The target is a carrier domain-containing protein from Gammaproteobacteria, possibly a single domain of the full protein. Its site combines a leucine-bearing helical surface with neighboring loops, and the binder is a nanobody.

Target sequence: MDHTLLEQQLKQLLIRECDKEDDIDWQSIADDEPLFGPKSRIQMDSLDALQVSLALQQHYGVRIEGAKDGRRILNTIATIAAYIRQAQ

Starting nanobody: EVQLVESGGGVVQPGRSLRLSCAASGFTSSNDVTHWVRQAPGKGLEWIGNIDPGGTKNYNPSLKSLVTISRDDSTNTLYLQMNSLRAEDTAIYYCARISIGPFITIYWGKGTLVTVSS

Structure prediction before any mutation:
Amino acid sequence: MDHTLLEQQLKQLLIRECDKEDDIDWQSIADDEPLFGPKSRIQMDSLDALQVSLALQQHYGVRIEGAKDGRRILNTIATIAAYIRQAQ
Amino acid sequence: EVQLVESGGGVVQPGRSLRLSCAASGFTSSNDVTHWVRQAPGKGLEWIGNIDPGGTKNYNPSLKSLVTISRDDSTNTLYLQMNSLRAEDTAIYYCARISIGPFITIYWGKGTLVTVSS
Repeated sequence: MDHTLLEQQLKQLLIRECDKEDDIDWQSIADDEPLFGPKSRIQMDSLDALQVSLALQQHYGVRIEGAKDGRRILNTIATIAAYIRQAQ
Repeated sequence: EVQLVESGGGVVQPGRSLRLSCAASGFTSSNDVTHWVRQAPGKGLEWIGNIDPGGTKNYNPSLKSLVTISRDDSTNTLYLQMNSLRAEDTAIYYCARISIGPFITIYWGKGTLVTVSS
């Protein structure tokens, strides 16, 4: 099974909001790849995380709040996609 | 218990200035970044700006002529100075704090309403 349209859209959104379009091919992003921390090549910082969360609200109507059920929402493409599917 | 409390909103005439405050309490990391964000009626959320831990001020380019962000580290308070206000600046103004650790956590205040009206 190939990636779903949602995950593909999220990868493109991510590199655009993190200003990585010239550095990273969105097709090379694995769904379970970390988006921040020492192992991450994307290395989301605070502004990146906020910009991604604002874009997710704009495009998918979801609001990301840190206290929600303890799950890591912005950790990987897969966790973002799961949150969107669950919240819609 | 973590808290973000915005204040200073109200009704103001066009062309006037207003200063908003965001008081943060209960946070243990000084490396978190607190941002100003606003939402106009019927619109999405719009990022305004921040100050990073090193003191660098960052602004939404479309708003940078309107706003100045400052910070008082002794009171853990972030300020938003807005000048030459226009009706389109009517919005709920929020602060949002991002904590990056094993997780990314986003804390929101409840917001303060600014109404720019004749």

All structures and outcomes here are computed predictions, not laboratory measurements. Residues are numbered sequentially along each chain, not by an antibody scheme. Each variant mutates the parent sequence, meaning the best nanobody so far, and is compared with it.

## Variant 1

In the binder's CDR3 loop, Ile100 rests against target Asp45 and Ser46. What does Ile100→Lys do?

Result: Predicted affinity is about unchanged. Lys100 finds no lasting partner, not even the oppositely charged target Asp45. New contacts elsewhere, including a hydrogen bond from binder Gln39 to target Gln58, may compensate. The mutation is not kept.

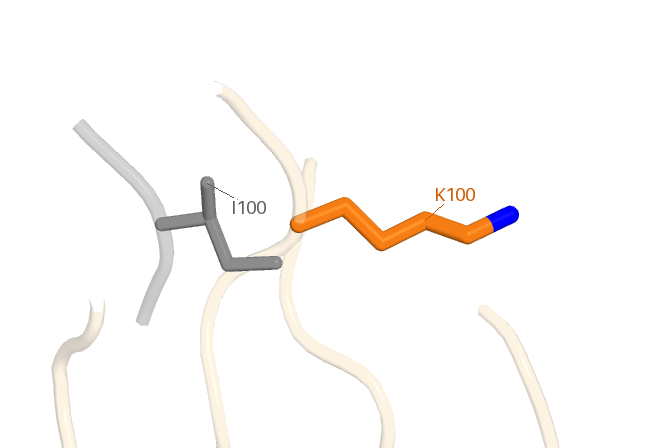
Ile100→Lys, with the old binder overlaid on the new pose, the old side chain gray and the new orange; target residues, otherwise blue, are too distant to appear. Only one of the repeated predictions is pictured each time, with dashes for its possible hydrogen bonds; the text goes by what most predictions agree on, which may be fewer bonds.

## Variant 2

In CDR1, Val33 touches target Ser46, while His35 hydrogen-bonds to that serine and meets target Leu47 and Leu50. How does Val33→Ala + His35→Tyr fare?

Result: It scores level with the parent sequence, which stays. Ala33 loses its contact, and Tyr35 keeps both leucines without the hydrogen bond, suggesting that this bond is dispensable.

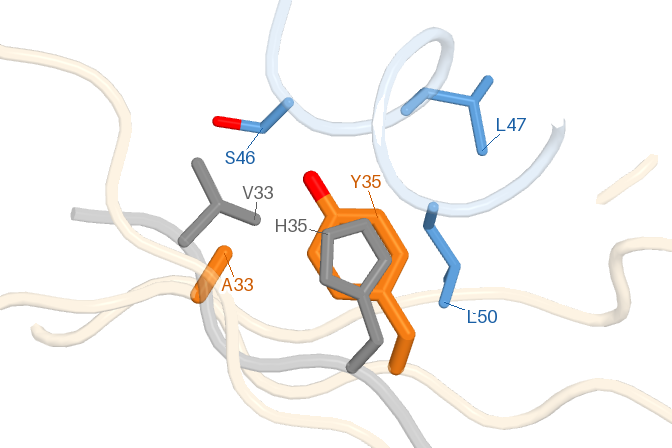
Val33→Ala + His35→Tyr beside target Ser46, Leu47 and Leu50.

## Variant 3

Binder Ile100 contacts target Asp45 and Ser46, and Phe103, also in CDR3, leans on target Arg72. What follows from shrinking both with Ile100→Val + Phe103→Gly?

Result: Predicted affinity holds steady, and neither mutation is kept. Val100 retains both partners, while Gly103 only grazes target Phe36 and Arg71. The lost ring seems to contribute little.

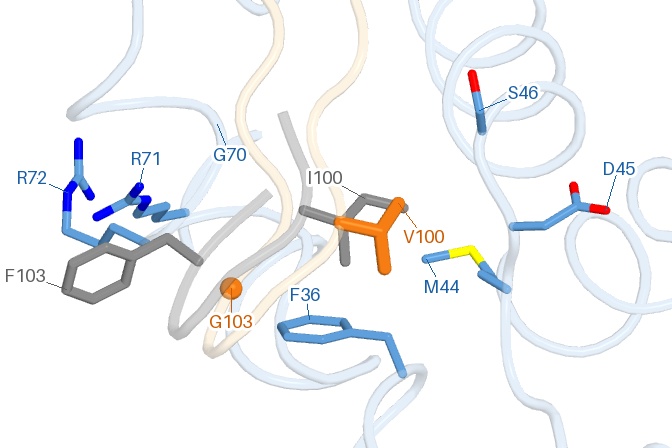
Ile100→Val + Phe103→Gly with target Phe36, Asp45, Ser46, Arg71 and Arg72.

## Variant 4

CDR3's Pro102 makes a backbone hydrogen bond to target Arg72, the residue that binder Phe103 touches. Does Pro102→Ala + Phe103→Ser change the outcome?

Result: The variant scores about the same, so the parent sequence stands. Both interactions move to target Arg71, which suggests an adaptable stretch of loop.

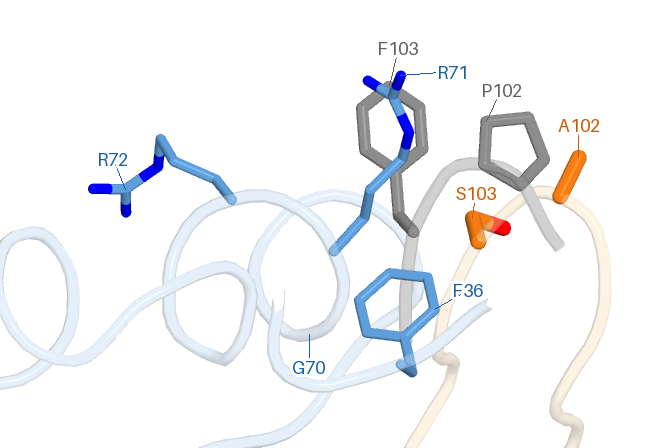
Pro102→Ala + Phe103→Ser near target Phe36, Gly70, Arg71 and Arg72.

## Variant 5

In CDR3, Gly101 brushes target Phe36, while Ile106 sits against target Ile64 and shares a backbone-to-backbone hydrogen bond with target Gly66. What happens with Gly101→Asn + Ile106→Asn?

Result: Predicted affinity falls, and the pair is dropped. No reliable pose emerges. The loop may need glycine's flexibility, or a polar side chain may sit poorly beside target Ile64; this pair cannot separate the two.

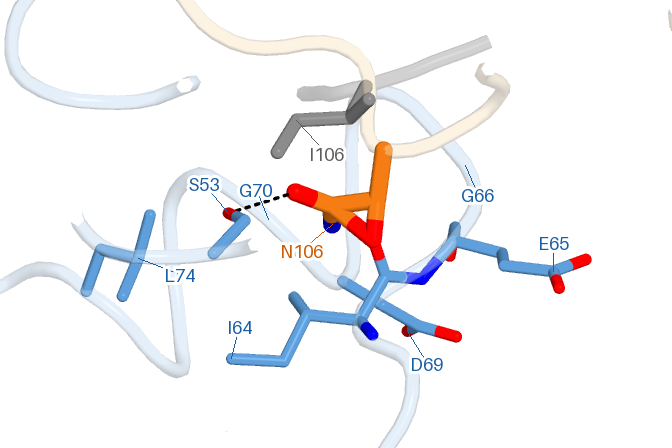
Ile106→Asn among target Ser53, Ile64, Glu65, Gly66 and Leu74.

## Variant 6

CDR3's Ile98 lies against target Ser46 and Leu50, and its Phe103 against target Arg72. Where does Ile98→Ala + Phe103→Glu land?

Result: It roughly ties with the parent sequence and is set aside. Ala98 reaches only target Ser46, and Glu103 meets target Ala67. Binder His35 and Trp108 lose hydrogen bonds, perhaps offset by new CDR3 contacts with target Gly70 and Arg71.

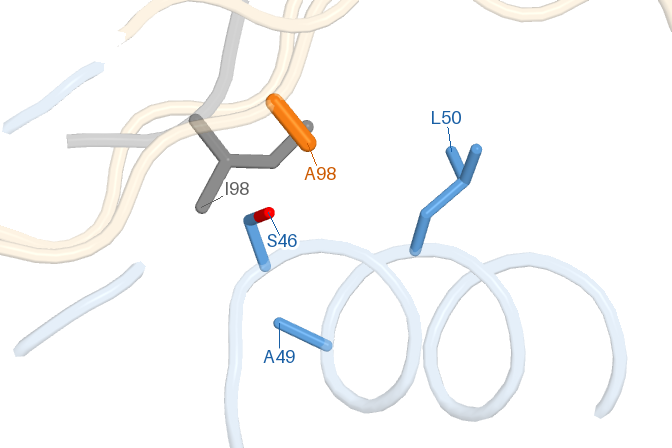
Ile98→Ala facing target Ser46, Ala49 and Leu50.

## Variant 7

Binder Phe103 rests on target Arg72. What does a larger ring, Phe103→Trp, bring?

Result: Predicted affinity stays about where it was, and the parent sequence remains. Trp103 merely skims target Ala67 and Arg71, so the extra surface apparently finds no pocket to fill.

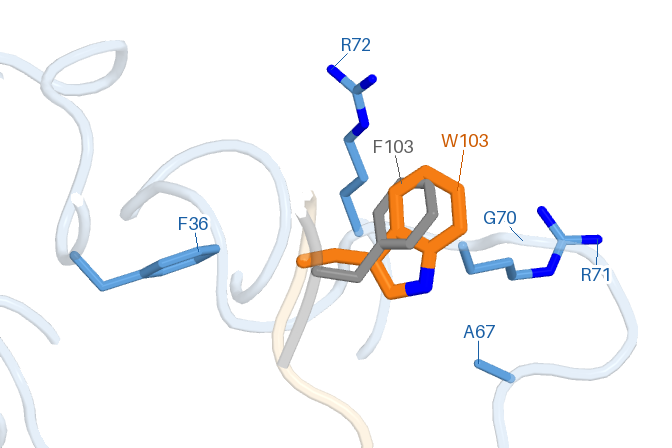
Phe103→Trp with target Phe36, Ala67, Arg71 and Arg72.

## Variant 8

Binder Ile98 touches target Ser46 and Leu50, while binder Ile106 meets target Ile64 and bonds to the backbone of target Gly66. How does Ile98→Met + Ile106→Pro compare?

Result: It scores on a par with the parent sequence and is not adopted. The pose shifts, leaving Met98 without a steady contact and Pro106 just reaching target Ser46 and Ala49. Proline has no backbone NH to donate, but new contacts from binder Leu45 to target Leu50 and Gln51 may cover the losses.

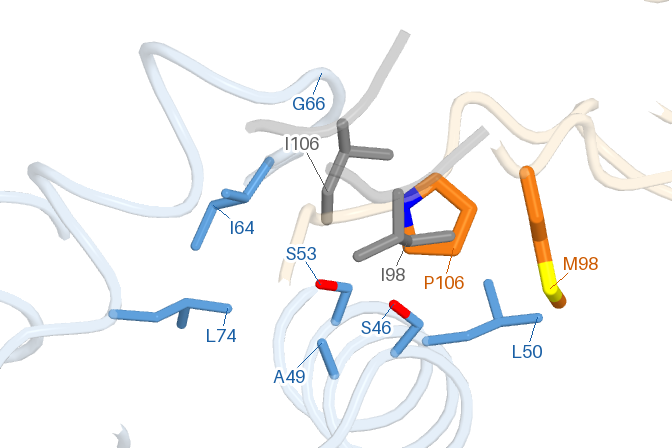
Ile98→Met + Ile106→Pro with target Ser46, Ala49, Leu50, Ile64 and Gly66.

## Variant 9

Binder His35 hydrogen-bonds to target Ser46 and touches target Leu47 and Leu50; binder Phe103 contacts target Arg72. What comes of His35→Phe + Phe103→Gly?

Result: Predicted affinity rises, and this becomes the parent sequence. Phe35 lies against the same partners, Gly103 lightly touches target Phe36 and Asn75, and binder Ile98 gains target Ala49. A nonpolar ring plausibly suits the leucines better than histidine or tyrosine does, though neither mutation is tested alone.

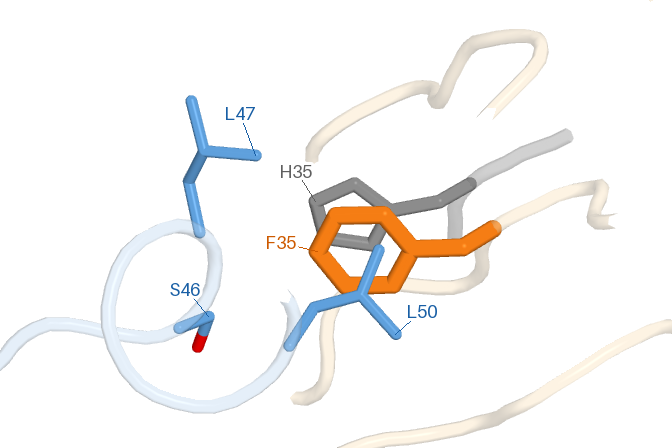
His35→Phe beside target Ser46, Leu47 and Leu50.

## Variant 10

Binder Gly101 has only a glancing contact with target Phe36. What if Gly101→Ile adds a hydrophobic side chain?

Result: The variant scores far below the parent sequence and is discarded. Its pose is uncertain. Glycine permits backbone angles that other residues resist, and CDR3 may depend on them.

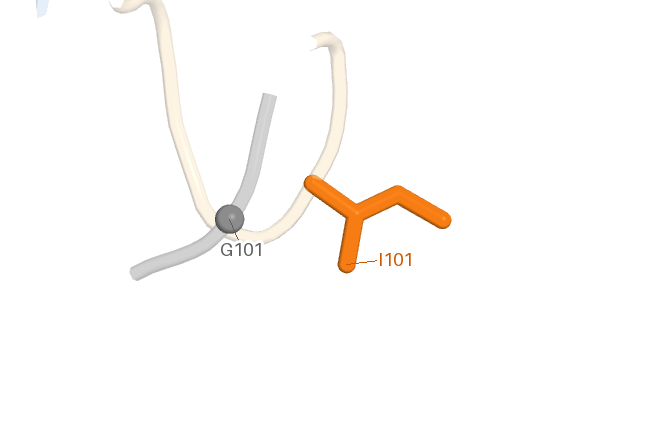
Gly101→Ile overlaid on the parent's pose, with no target residue near enough to draw.

## Variant 11

In CDR3, Ile100 contacts target Asp45 and Ser46, and Tyr107 rests on target Ala67. What is the effect of Ile100→Gln + Tyr107→Asp?

Result: Predicted affinity falls, so neither is kept. The binder cannot be placed with confidence. Since position 100 tolerated lysine earlier, trading tyrosine's ring for a negative charge is the likelier, though unproven, cause.

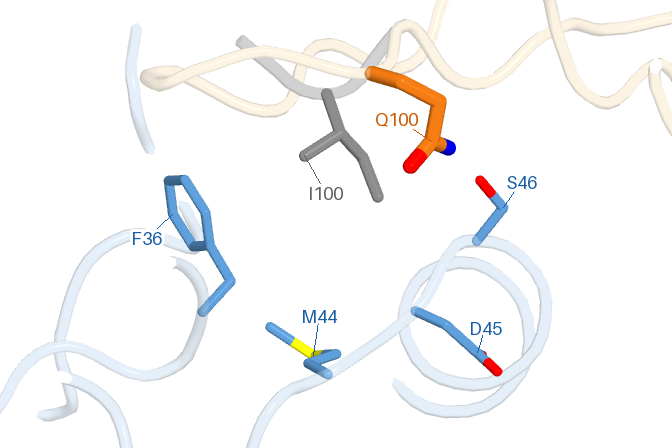
Ile100→Gln overlaid on the parent's pose, near target Phe36, Met44, Asp45 and Ser46.

## Variant 12

CDR3's Ile104 nestles among target Phe36, Ala49 and Leu74, while its neighbor Thr105 grazes target Arg71. How does Ile104→Phe + Thr105→Glu do?

Result: It scores below the parent sequence and is dropped. Phe104 keeps those partners and adds target Gly70 and Arg71, while Glu105 holds no stable contact. The contacts alone do not explain the decline, though the ring may fit less comfortably than isoleucine.

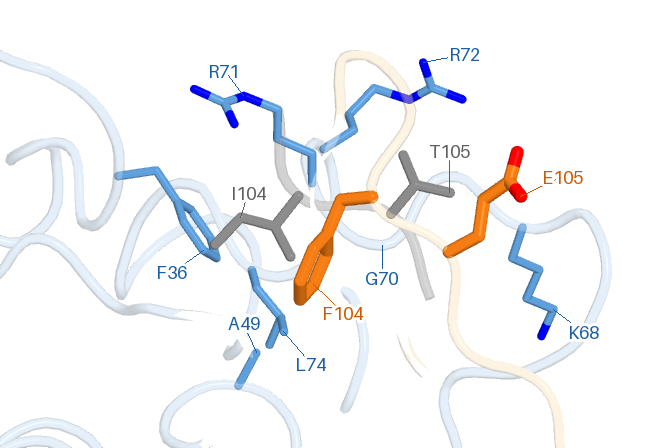
Ile104→Phe + Thr105→Glu among target Phe36, Ala49, Gly70, Arg71 and Leu74.

## Variant 13

Binder Val33 touches target Ser46, and binder Gly101 skims target Phe36. What does enlarging both, Val33→Trp + Gly101→Leu, do?

Result: Predicted affinity falls sharply, and the parent sequence stays. No dependable pose is found. Tryptophan may crowd the interface, but the outcome also fits a need for glycine at 101.

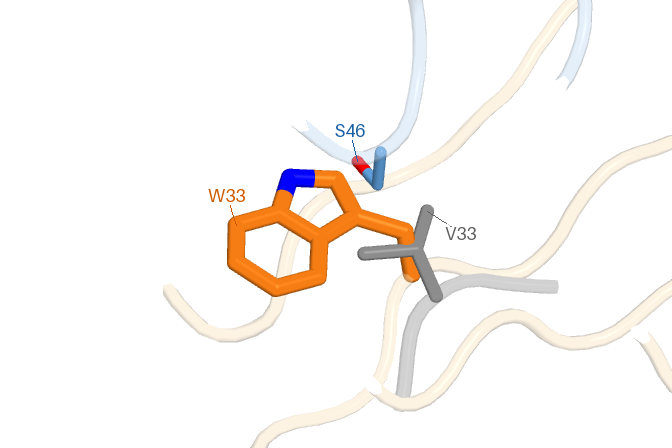
Val33→Trp next to target Ser46.

## Variant 14

Binder Ile98 now sits against target Ser46, Ala49 and Leu50. How does this helical patch receive Ile98→His?

Result: The variant scores far below the parent sequence and is rejected. Without a trustworthy pose the reason is an inference: a rigid, polar ring probably suits this largely nonpolar spot less than the alanine or methionine tolerated earlier.

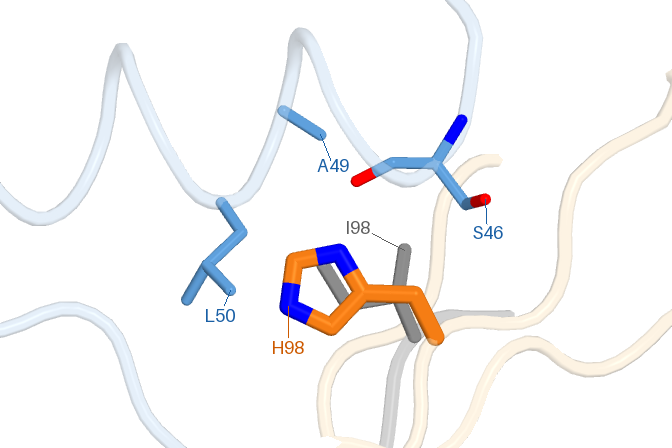
Ile98→His facing target Ser46, Ala49 and Leu50.

## Variant 15

CDR2's Asn50 has no lasting target contact, whereas binder Ile98 meets target Ser46, Ala49 and Leu50. What about Asn50→Gly + Ile98→Val?

Result: This pair scores above the parent sequence and replaces it. Gly50 also lacks a steady partner, and Val98 touches only target Ser46, so contacts do not account for the gain. Either smaller residue might relieve strain.

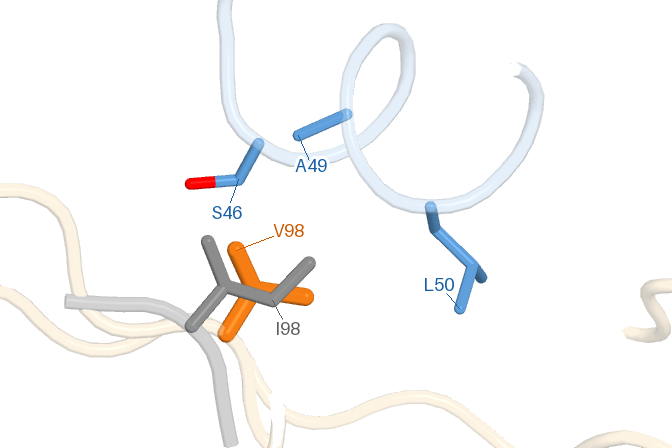
Ile98→Val facing target Ser46, Ala49 and Leu50.

## Variant 16

Binder Ile100 now touches target Phe36, Asp45 and Ser46, and binder Ile104 touches target Phe36, Ala49 and Leu74. Where does Ile100→Trp + Ile104→Phe lead?

Result: Predicted affinity falls steeply, and both mutations are dropped. Neither residue retains target Phe36: Trp100 keeps only target Ser46, although Phe104 gains target Arg71 and a backbone hydrogen bond with target Gly70. Binder Phe35 and Val37 each lose a helix contact, suggesting that the bulky rings disturb the wider fit.

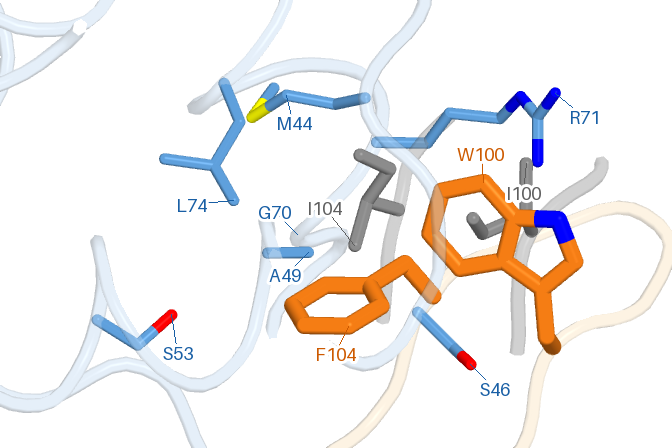
Ile100→Trp + Ile104→Phe with target Ser46, Ala49, Gly70, Arg71 and Leu74.

## Variant 17

CDR2's Asn58 only just reaches target Leu47. Does Asn58→Lys make a difference?

Result: Predicted affinity rises, and the mutation is kept. Lys58 still only brushes that leucine, and binder Tyr107 loses contact with target Gly66, so the contacts offer no explanation. Longer-range attraction to the target's acidic residues is one possibility.

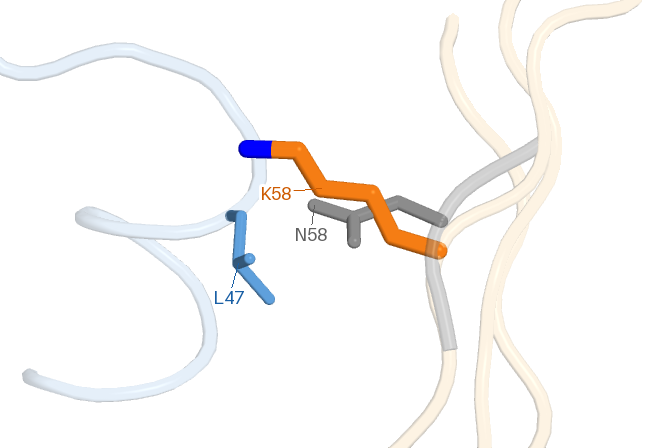
Asn58→Lys near target Leu47.

## What the predictions favor

The best design is variant 17, carrying His35→Phe + Asn50→Gly + Asn58→Lys + Ile98→Val + Phe103→Gly. It scores far above the starting nanobody, and its interface is predicted with moderate confidence.

Final sequence: EVQLVESGGGVVQPGRSLRLSCAASGFTSSNDVTFWVRQAPGKGLEWIGGIDPGGTKKYNPSLKSLVTISRDDSTNTLYLQMNSLRAEDTAIYYCARVSIGPGITIYWGKGTLVTVSS

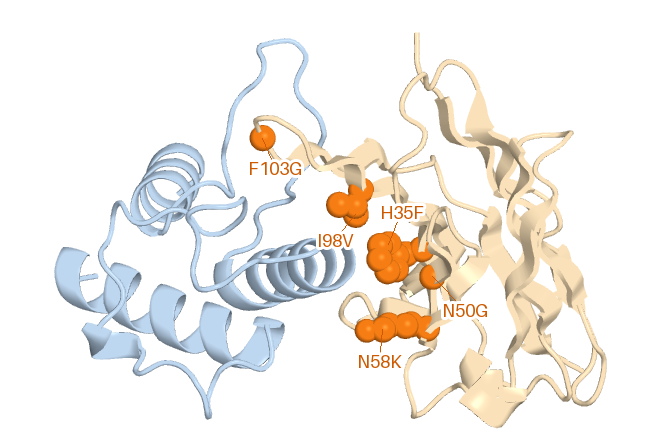
The final complex, with the target pale blue, the binder pale orange and side chains that differ from the start as orange spheres.

The predictions favor a nonpolar face over target Leu47, Leu50 and Leu54, supplied by binder Phe35 and the framework residues Val37, Leu45, Trp47 and Trp108. Compact valines at binder positions 33 and 98 meet target Ser46. In CDR3, Ile100 and Ile104 share target Phe36, with the latter also reaching target Ala49 and Leu74. Binder Ile106 and Trp108 hydrogen-bond to the target backbone at Gly66 and Ile64, respectively, although variants lacking either bond can hold level.

Binder position 103 accepts anything tried from glycine to tryptophan, and the predictions prefer lysine to asparagine at 58, on the rim. They favor keeping glycine at 101 and avoiding histidine at 98. On the weaker evidence of paired mutations, they also favor keeping Tyr107 and avoiding large aromatic rings at 100 and 104.